Researcher: The target is a DUF1566 domain-containing protein from Bacteroidota.

Target sequence: MKLLLTITLIGASVCFVNAQHANRDQVKKMSDGKTWTTKNINIDLPGSFCYDSLPSNCVQHGRLYTWKAAMMVCGQLGEGWRLPTSDEWKTLAKHYGGIFDDSNDNGKAAYVALTDGGASQFNALLSGGRDLQGGYGRIDAHGFYWTATETNDSMAWFANFGKGRPALYLQNDGEKPRAFAVRCVK

Starting binder: MKKLLKNYYIDEDDLDDNAIIFEKDGKYYVDVFGEELPLDVPENVSVEEAKAAAKKAIKAYLKAKKK

Modeller: Every structure and outcome here is a computed prediction, with no binding measurements behind it.

Researcher: The first round is K6L/Y9G/E12V, in the binder's first strand. Lys6 forms a salt bridge with target Asp173, Tyr9 rests against target Arg138 and His142, and Glu12 has no lasting contact. Is this harmful or helpful to the complex?

Modeller: Very harmful, by prediction, so the start remains the working design. The variant cannot be placed reliably on the target. Glycine removes an aromatic ring and may loosen the strand, but no single mutation can be blamed.

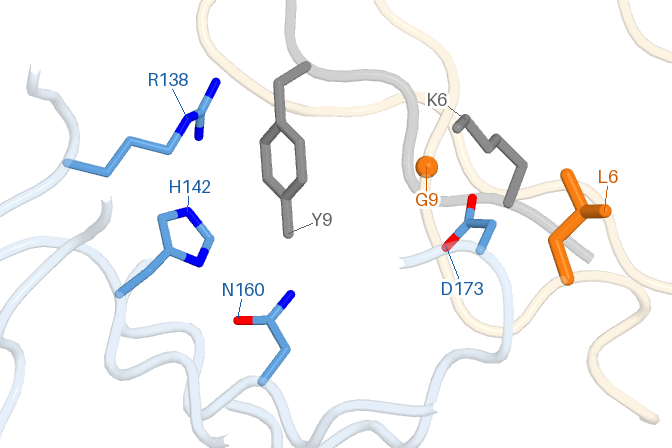
Y9G and K6L laid onto the earlier pose near target Arg138, His142, Asn160 and Asp173, with old side chains gray, new ones orange and target residues blue. Only one of the repeated predictions is pictured each time, with dashes for its possible hydrogen bonds; the discussion ignores those that don't recur across predictions.

Researcher: How does K6M alone, replacing the lysine paired with target Asp173, change affinity?

Modeller: Predicted affinity rises greatly, and K6M enters the working design. Met6 only grazes Asp173, but binder Tyr9 gains contacts with target Phe144 and Gln171, and binder Asp11 pairs with target Arg138. Perhaps a flexible, uncharged side chain lets the strand settle better.

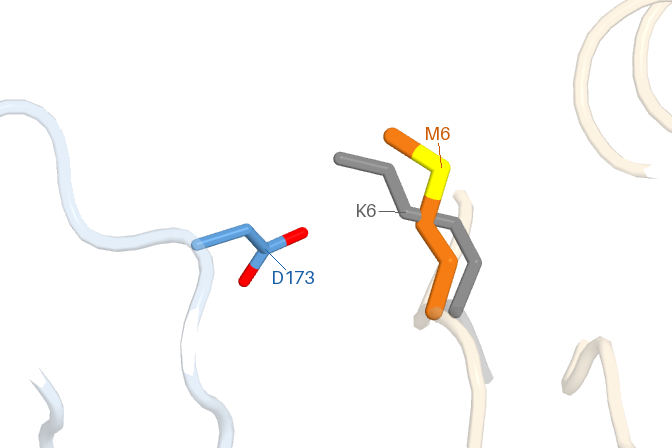
K6M beside target Asp173.

Researcher: Asn18, in the binder's second strand, makes a backbone hydrogen bond to target Arg165. Is N18D worse at binding than the working design?

Modeller: No, it is predicted to be about equivalent, and is not kept. Asp18 retains that bond and adds one to target His142. However, binder Asn7 and Tyr9 lose hydrogen bonds to target Gln171 and Asn160, respectively, so gains and losses may cancel.

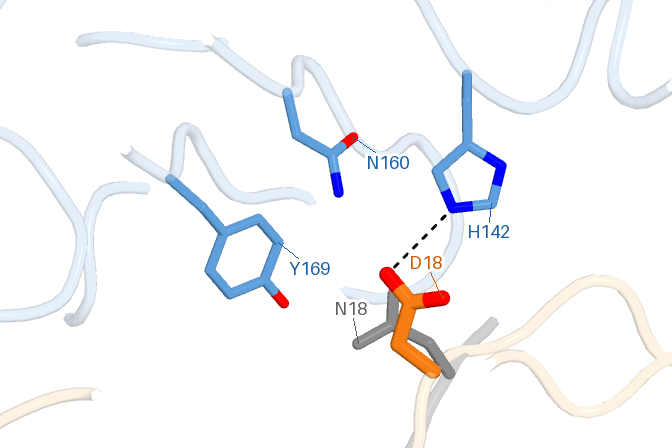
N18D with target His142, Asn160 and Tyr169.

Researcher: Leu4, in the first strand, lies against target Phe100 and Tyr169 and makes a backbone hydrogen bond to Asp101. Does L4Y tend to improve or spoil binding?

Modeller: It spoils predicted binding badly and is discarded. No dependable binding arrangement emerges. Leucine probably fits this aromatic patch closely, leaving too little room for a rigid ring with a hydroxyl.

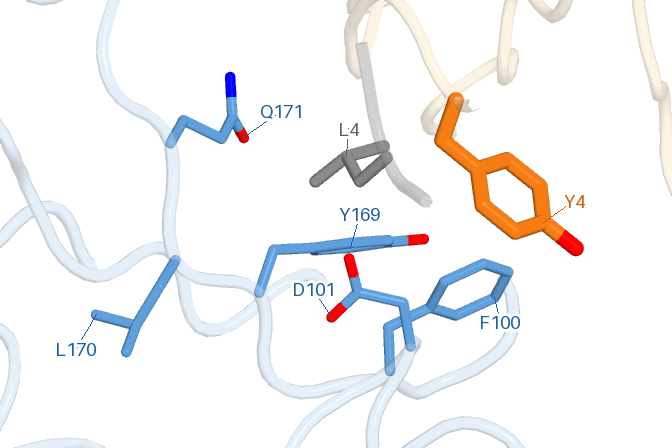
L4Y among target Phe100, Asp101, Tyr169, Leu170 and Gln171.

Researcher: Assume L15V is introduced in the second strand, where Leu15 just brushes target Arg138. Is binding predicted to drop?

Modeller: No, it is predicted to rise, and Val15 is carried forward. It makes a backbone hydrogen bond to Arg138. Valine branches close to the backbone and favors extended strands, which may position the chain for that bond.

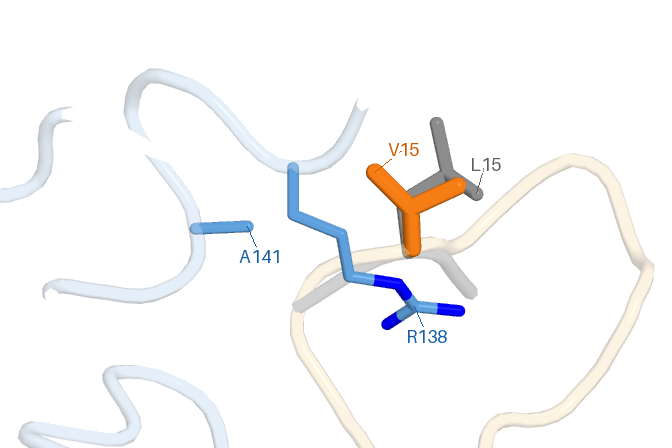
L15V near target Arg138 and Ala141.

Researcher: Next is Y9P/N18D/I20V. Tyr9 touches target Arg138, His142 and Phe144 and hydrogen-bonds to Asn160. Asn18 has its backbone bond to target Arg165, while second-strand Ile20 meets target Phe100, Arg165 and Tyr169. Does this leave binding intact?

Modeller: Yes, and predicted binding improves, so all three join the working design. Pro9 touches only Arg138, and Val20 keeps Phe100 and Tyr169. Asp18 retains its backbone bond, pairs with Arg138 and hydrogen-bonds to Asn160. Binder Asp16 also pairs with Arg138, and binder Lys2 bonds to target Asn106, though some other contacts disappear. The smaller proline may let the aspartates reach Arg138, since N18D was neutral alone, but the credit cannot be divided.

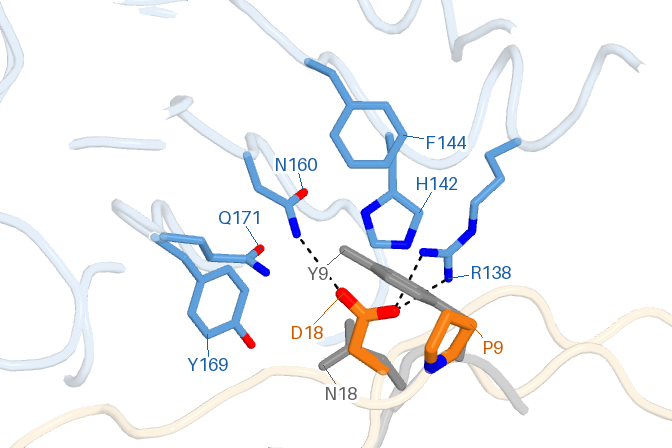
Y9P and N18D with target Arg138, His142, Phe144, Asn160, Tyr169 and Gln171.

Researcher: First-strand Asp11 now has no persistent target contact. Is D11E harmful or helpful?

Modeller: Harmful in the prediction, so Asp11 stays. Glu11 makes no lasting contact either, and binder Asp17 loses its backbone hydrogen bond to target Arg138. The effect seems indirect, perhaps through the shape of the nearby chain.

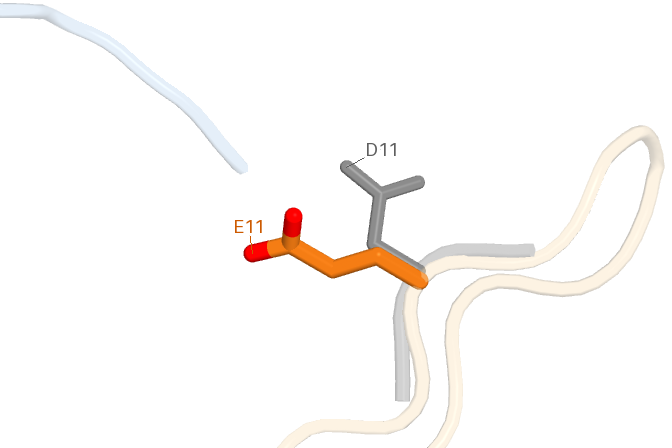
D11E, with no target residue close enough to be drawn.

Researcher: Consider K3R/D31L/G34E. First-strand Lys3 grazes target Asp101. Third-strand Asp31 holds target Arg165 through a salt bridge and a backbone hydrogen bond, and loop residue Gly34 skims that arginine. How does affinity change?

Modeller: It is expected to fall, and none is kept. Arg3 still grazes Asp101, and Glu34 has no stable contact. Leu31 keeps the backbone bond and rests against Arg165 and target Phe100, but cannot form a salt bridge. Binder Asp17 loses its bridge to Arg165 too. Poorer charge pairing is a plausible cause, though the mutations are not separated.

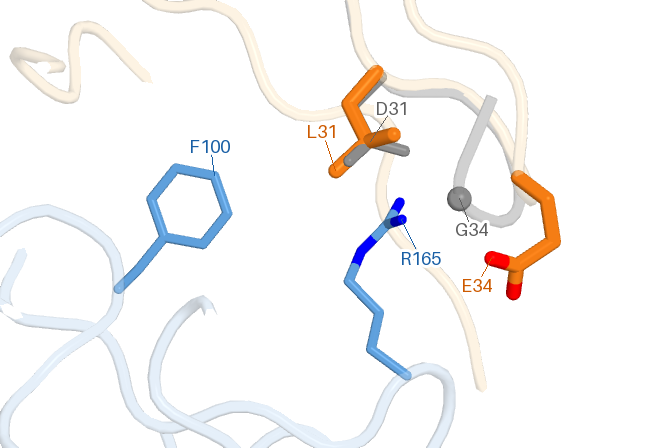
D31L and G34E near target Phe100 and Arg165.

Researcher: D31E preserves the charge that pairs with target Arg165. Is this variant worse at binding?

Modeller: Yes, it is predicted to be far worse, so Asp31 stays. The complex has no trustworthy placement. Glutamate is one carbon longer, which suggests that this position needs the right reach as well as negative charge.

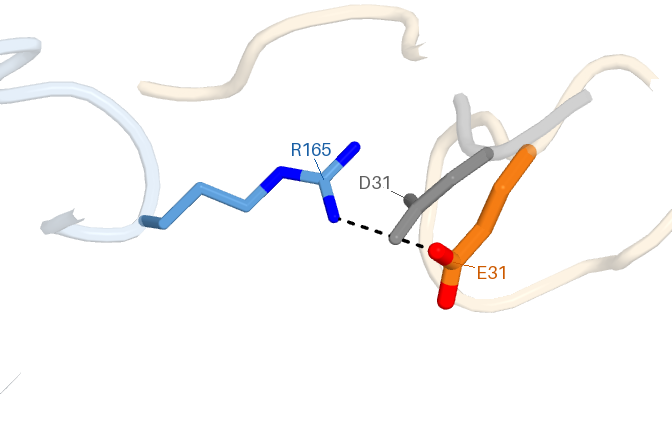
D31E beside target Arg165.

Researcher: Phe33, in a binder loop, makes only glancing contact with target Arg165. Does F33E tend to improve or spoil binding?

Modeller: It tends to spoil modelled binding and is dropped. Glu33 forms no lasting contact despite the nearby positive charge, and binder Pro9 loses touch with target Arg138. The phenylalanine ring may support the binder's own shape.

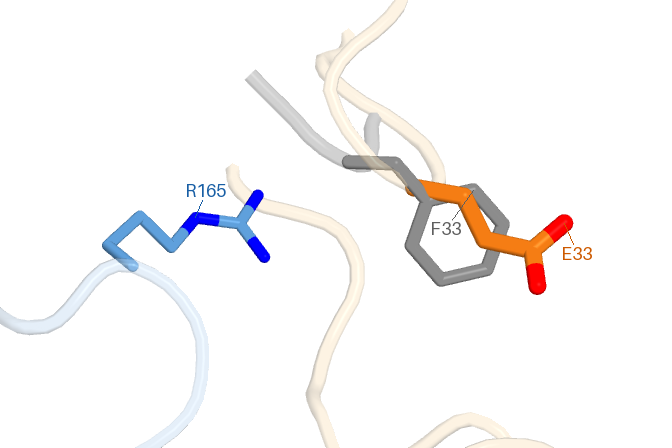
F33E near target Arg165.

Researcher: Assume M6K restores lysine where methionine just grazes target Asp173. Is binding predicted to drop?

Modeller: Yes, steeply, so Met6 stays. The salt bridge to Asp173 returns, as does the hydrogen bond from binder Asn7 to target Gln171. Those gains do not explain the decline, although charge pairs can be worth little once the cost of shedding water is paid.

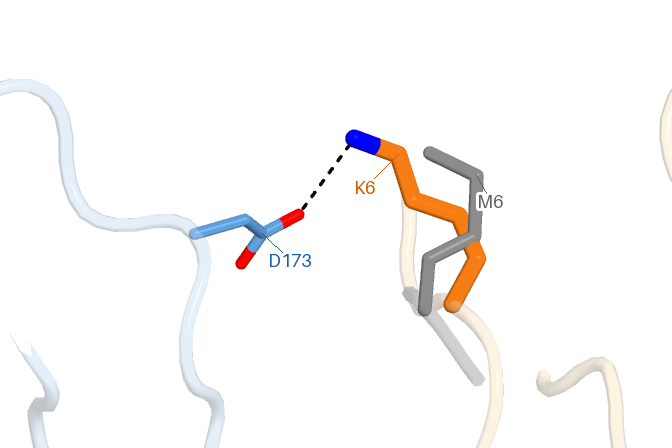
M6K beside target Asp173.

Researcher: Does F33G, removing the ring that skims target Arg165, leave binding intact?

Modeller: No, it severely impairs predicted binding and is not adopted. Gly33 still skims Arg165, and binder Val20 gains contact with it. However, binder Asp16, Asp17 and Asp18 lose contacts with target Ala141, Arg138 and Asn160, respectively. As with glutamate, the losses occur elsewhere, consistent with a supporting role for Phe33.

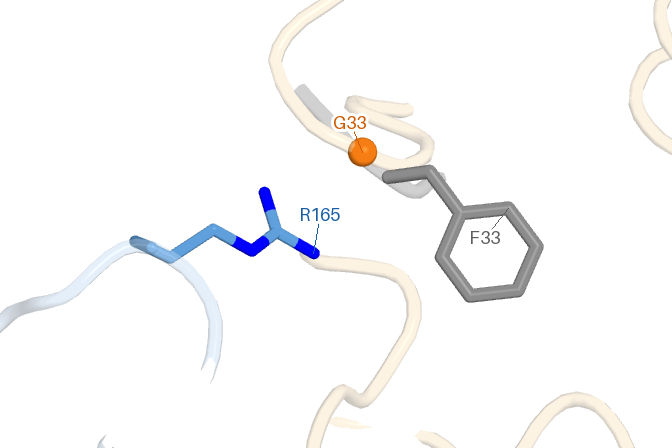
F33G near target Arg165.

Researcher: In M6K/F33E/V47E, Met6 and Phe33 lightly touch target Asp173 and Arg165, respectively, while Val47, in the binder's helix, has no sustained contact. Harmful or helpful?

Modeller: Very harmful, as computed, and the working design stands. Lys6 pairs with Asp173, Glu33 only brushes Arg165, and Glu47 makes no lasting contact. Binder Asn7 comes away from target Tyr169 and Gln171, and binder Asp17 loses its backbone bond to target Arg138. M6K and F33E are each unfavorable alone, so the effect of V47E is unknown.

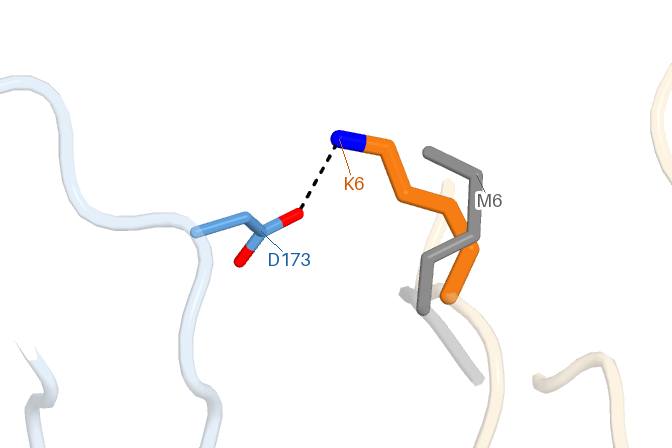
M6K, from M6K/F33E/V47E, beside target Asp173.

Researcher: What about M6K/D11E/V45A? Met6 grazes target Asp173, and neither Asp11 nor loop residue Val45 holds a target contact. How does affinity change?

Modeller: Predicted affinity is roughly unchanged, and the set is not kept. Lys6 pairs with Asp173, Glu11 brushes target Arg138, and Ala45 has no persistent contact. M6K and D11E are each unfavorable alone, so the effects do not simply add. The contacts do not explain the compensation.

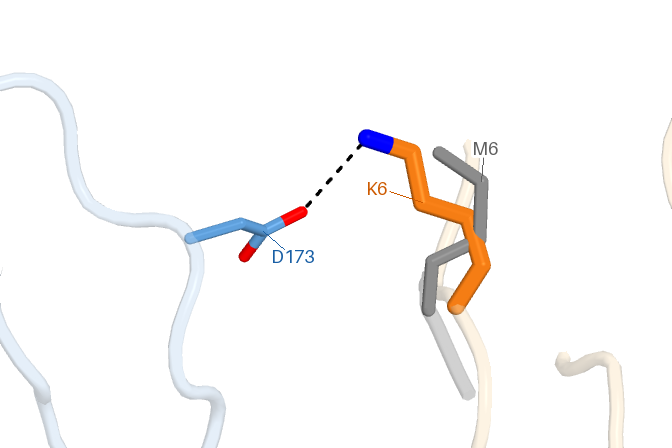
M6K, from M6K/D11E/V45A, beside target Asp173.

Researcher: Is M6Y, replacing the methionine at the edge of target Asp173, worse at binding?

Modeller: Yes, it is predicted to be worse, so Met6 remains. Tyr6 touches Asp173 just as lightly, leaving the contacts uninformative. A rigid ring may fit less readily than methionine.

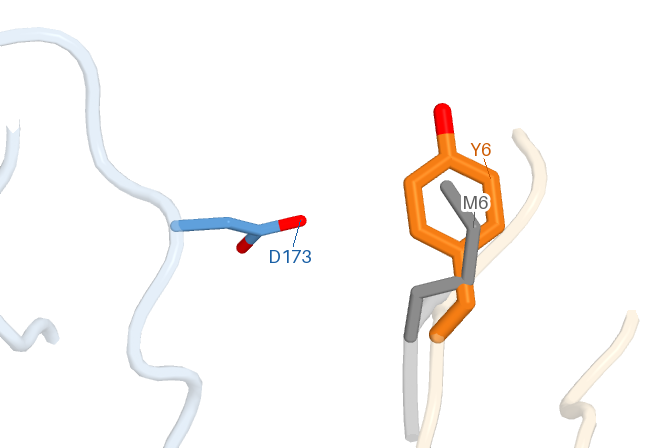
M6Y beside target Asp173.

Researcher: Which design comes out best overall?

Modeller: The one carrying K6M/Y9P/L15V/N18D/I20V. Its interface is confidently modelled, and its predicted binding is far better than the start's.

Final binder: MKKLLMNYPIDEDDVDDDAVIFEKDGKYYVDVFGEELPLDVPENVSVEEAKAAAKKAIKAYLKAKKK

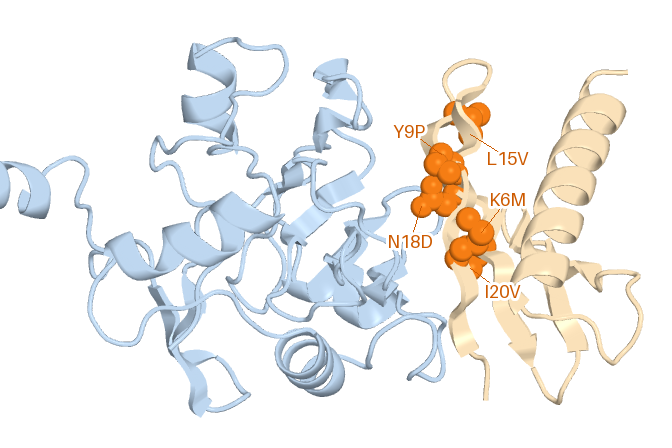
The whole final complex, with the target pale blue, the binder pale orange and side chains that differ from the start as orange spheres.

Researcher: What does this target want from a binder?

Modeller: The predictions favor nonpolar side chains against its aromatic patch and aspartates against its arginines. Binder Leu4 and Val20 cover target Phe100 and Tyr169, with binder Lys2 and Phe22 also meeting Phe100, and Asn7 lying against Tyr169 and Gln171. Binder Asp16 and Asp18 pair with target Arg138, while binder Asp17 and Asp31 pair with target Arg165, all reinforced by backbone hydrogen bonds around those arginines.

Around this core, they favor methionine at binder position 6, aspartate at 11, valine at 15 and phenylalanine at 33, along with proline at 9 in combination with Asp18 and Val20. They argue against tyrosine at 4 or 6, glutamate at 31, and glutamate or glycine at 33. Lysine at 6 is usually unfavorable too, despite its salt bridge to target Asp173.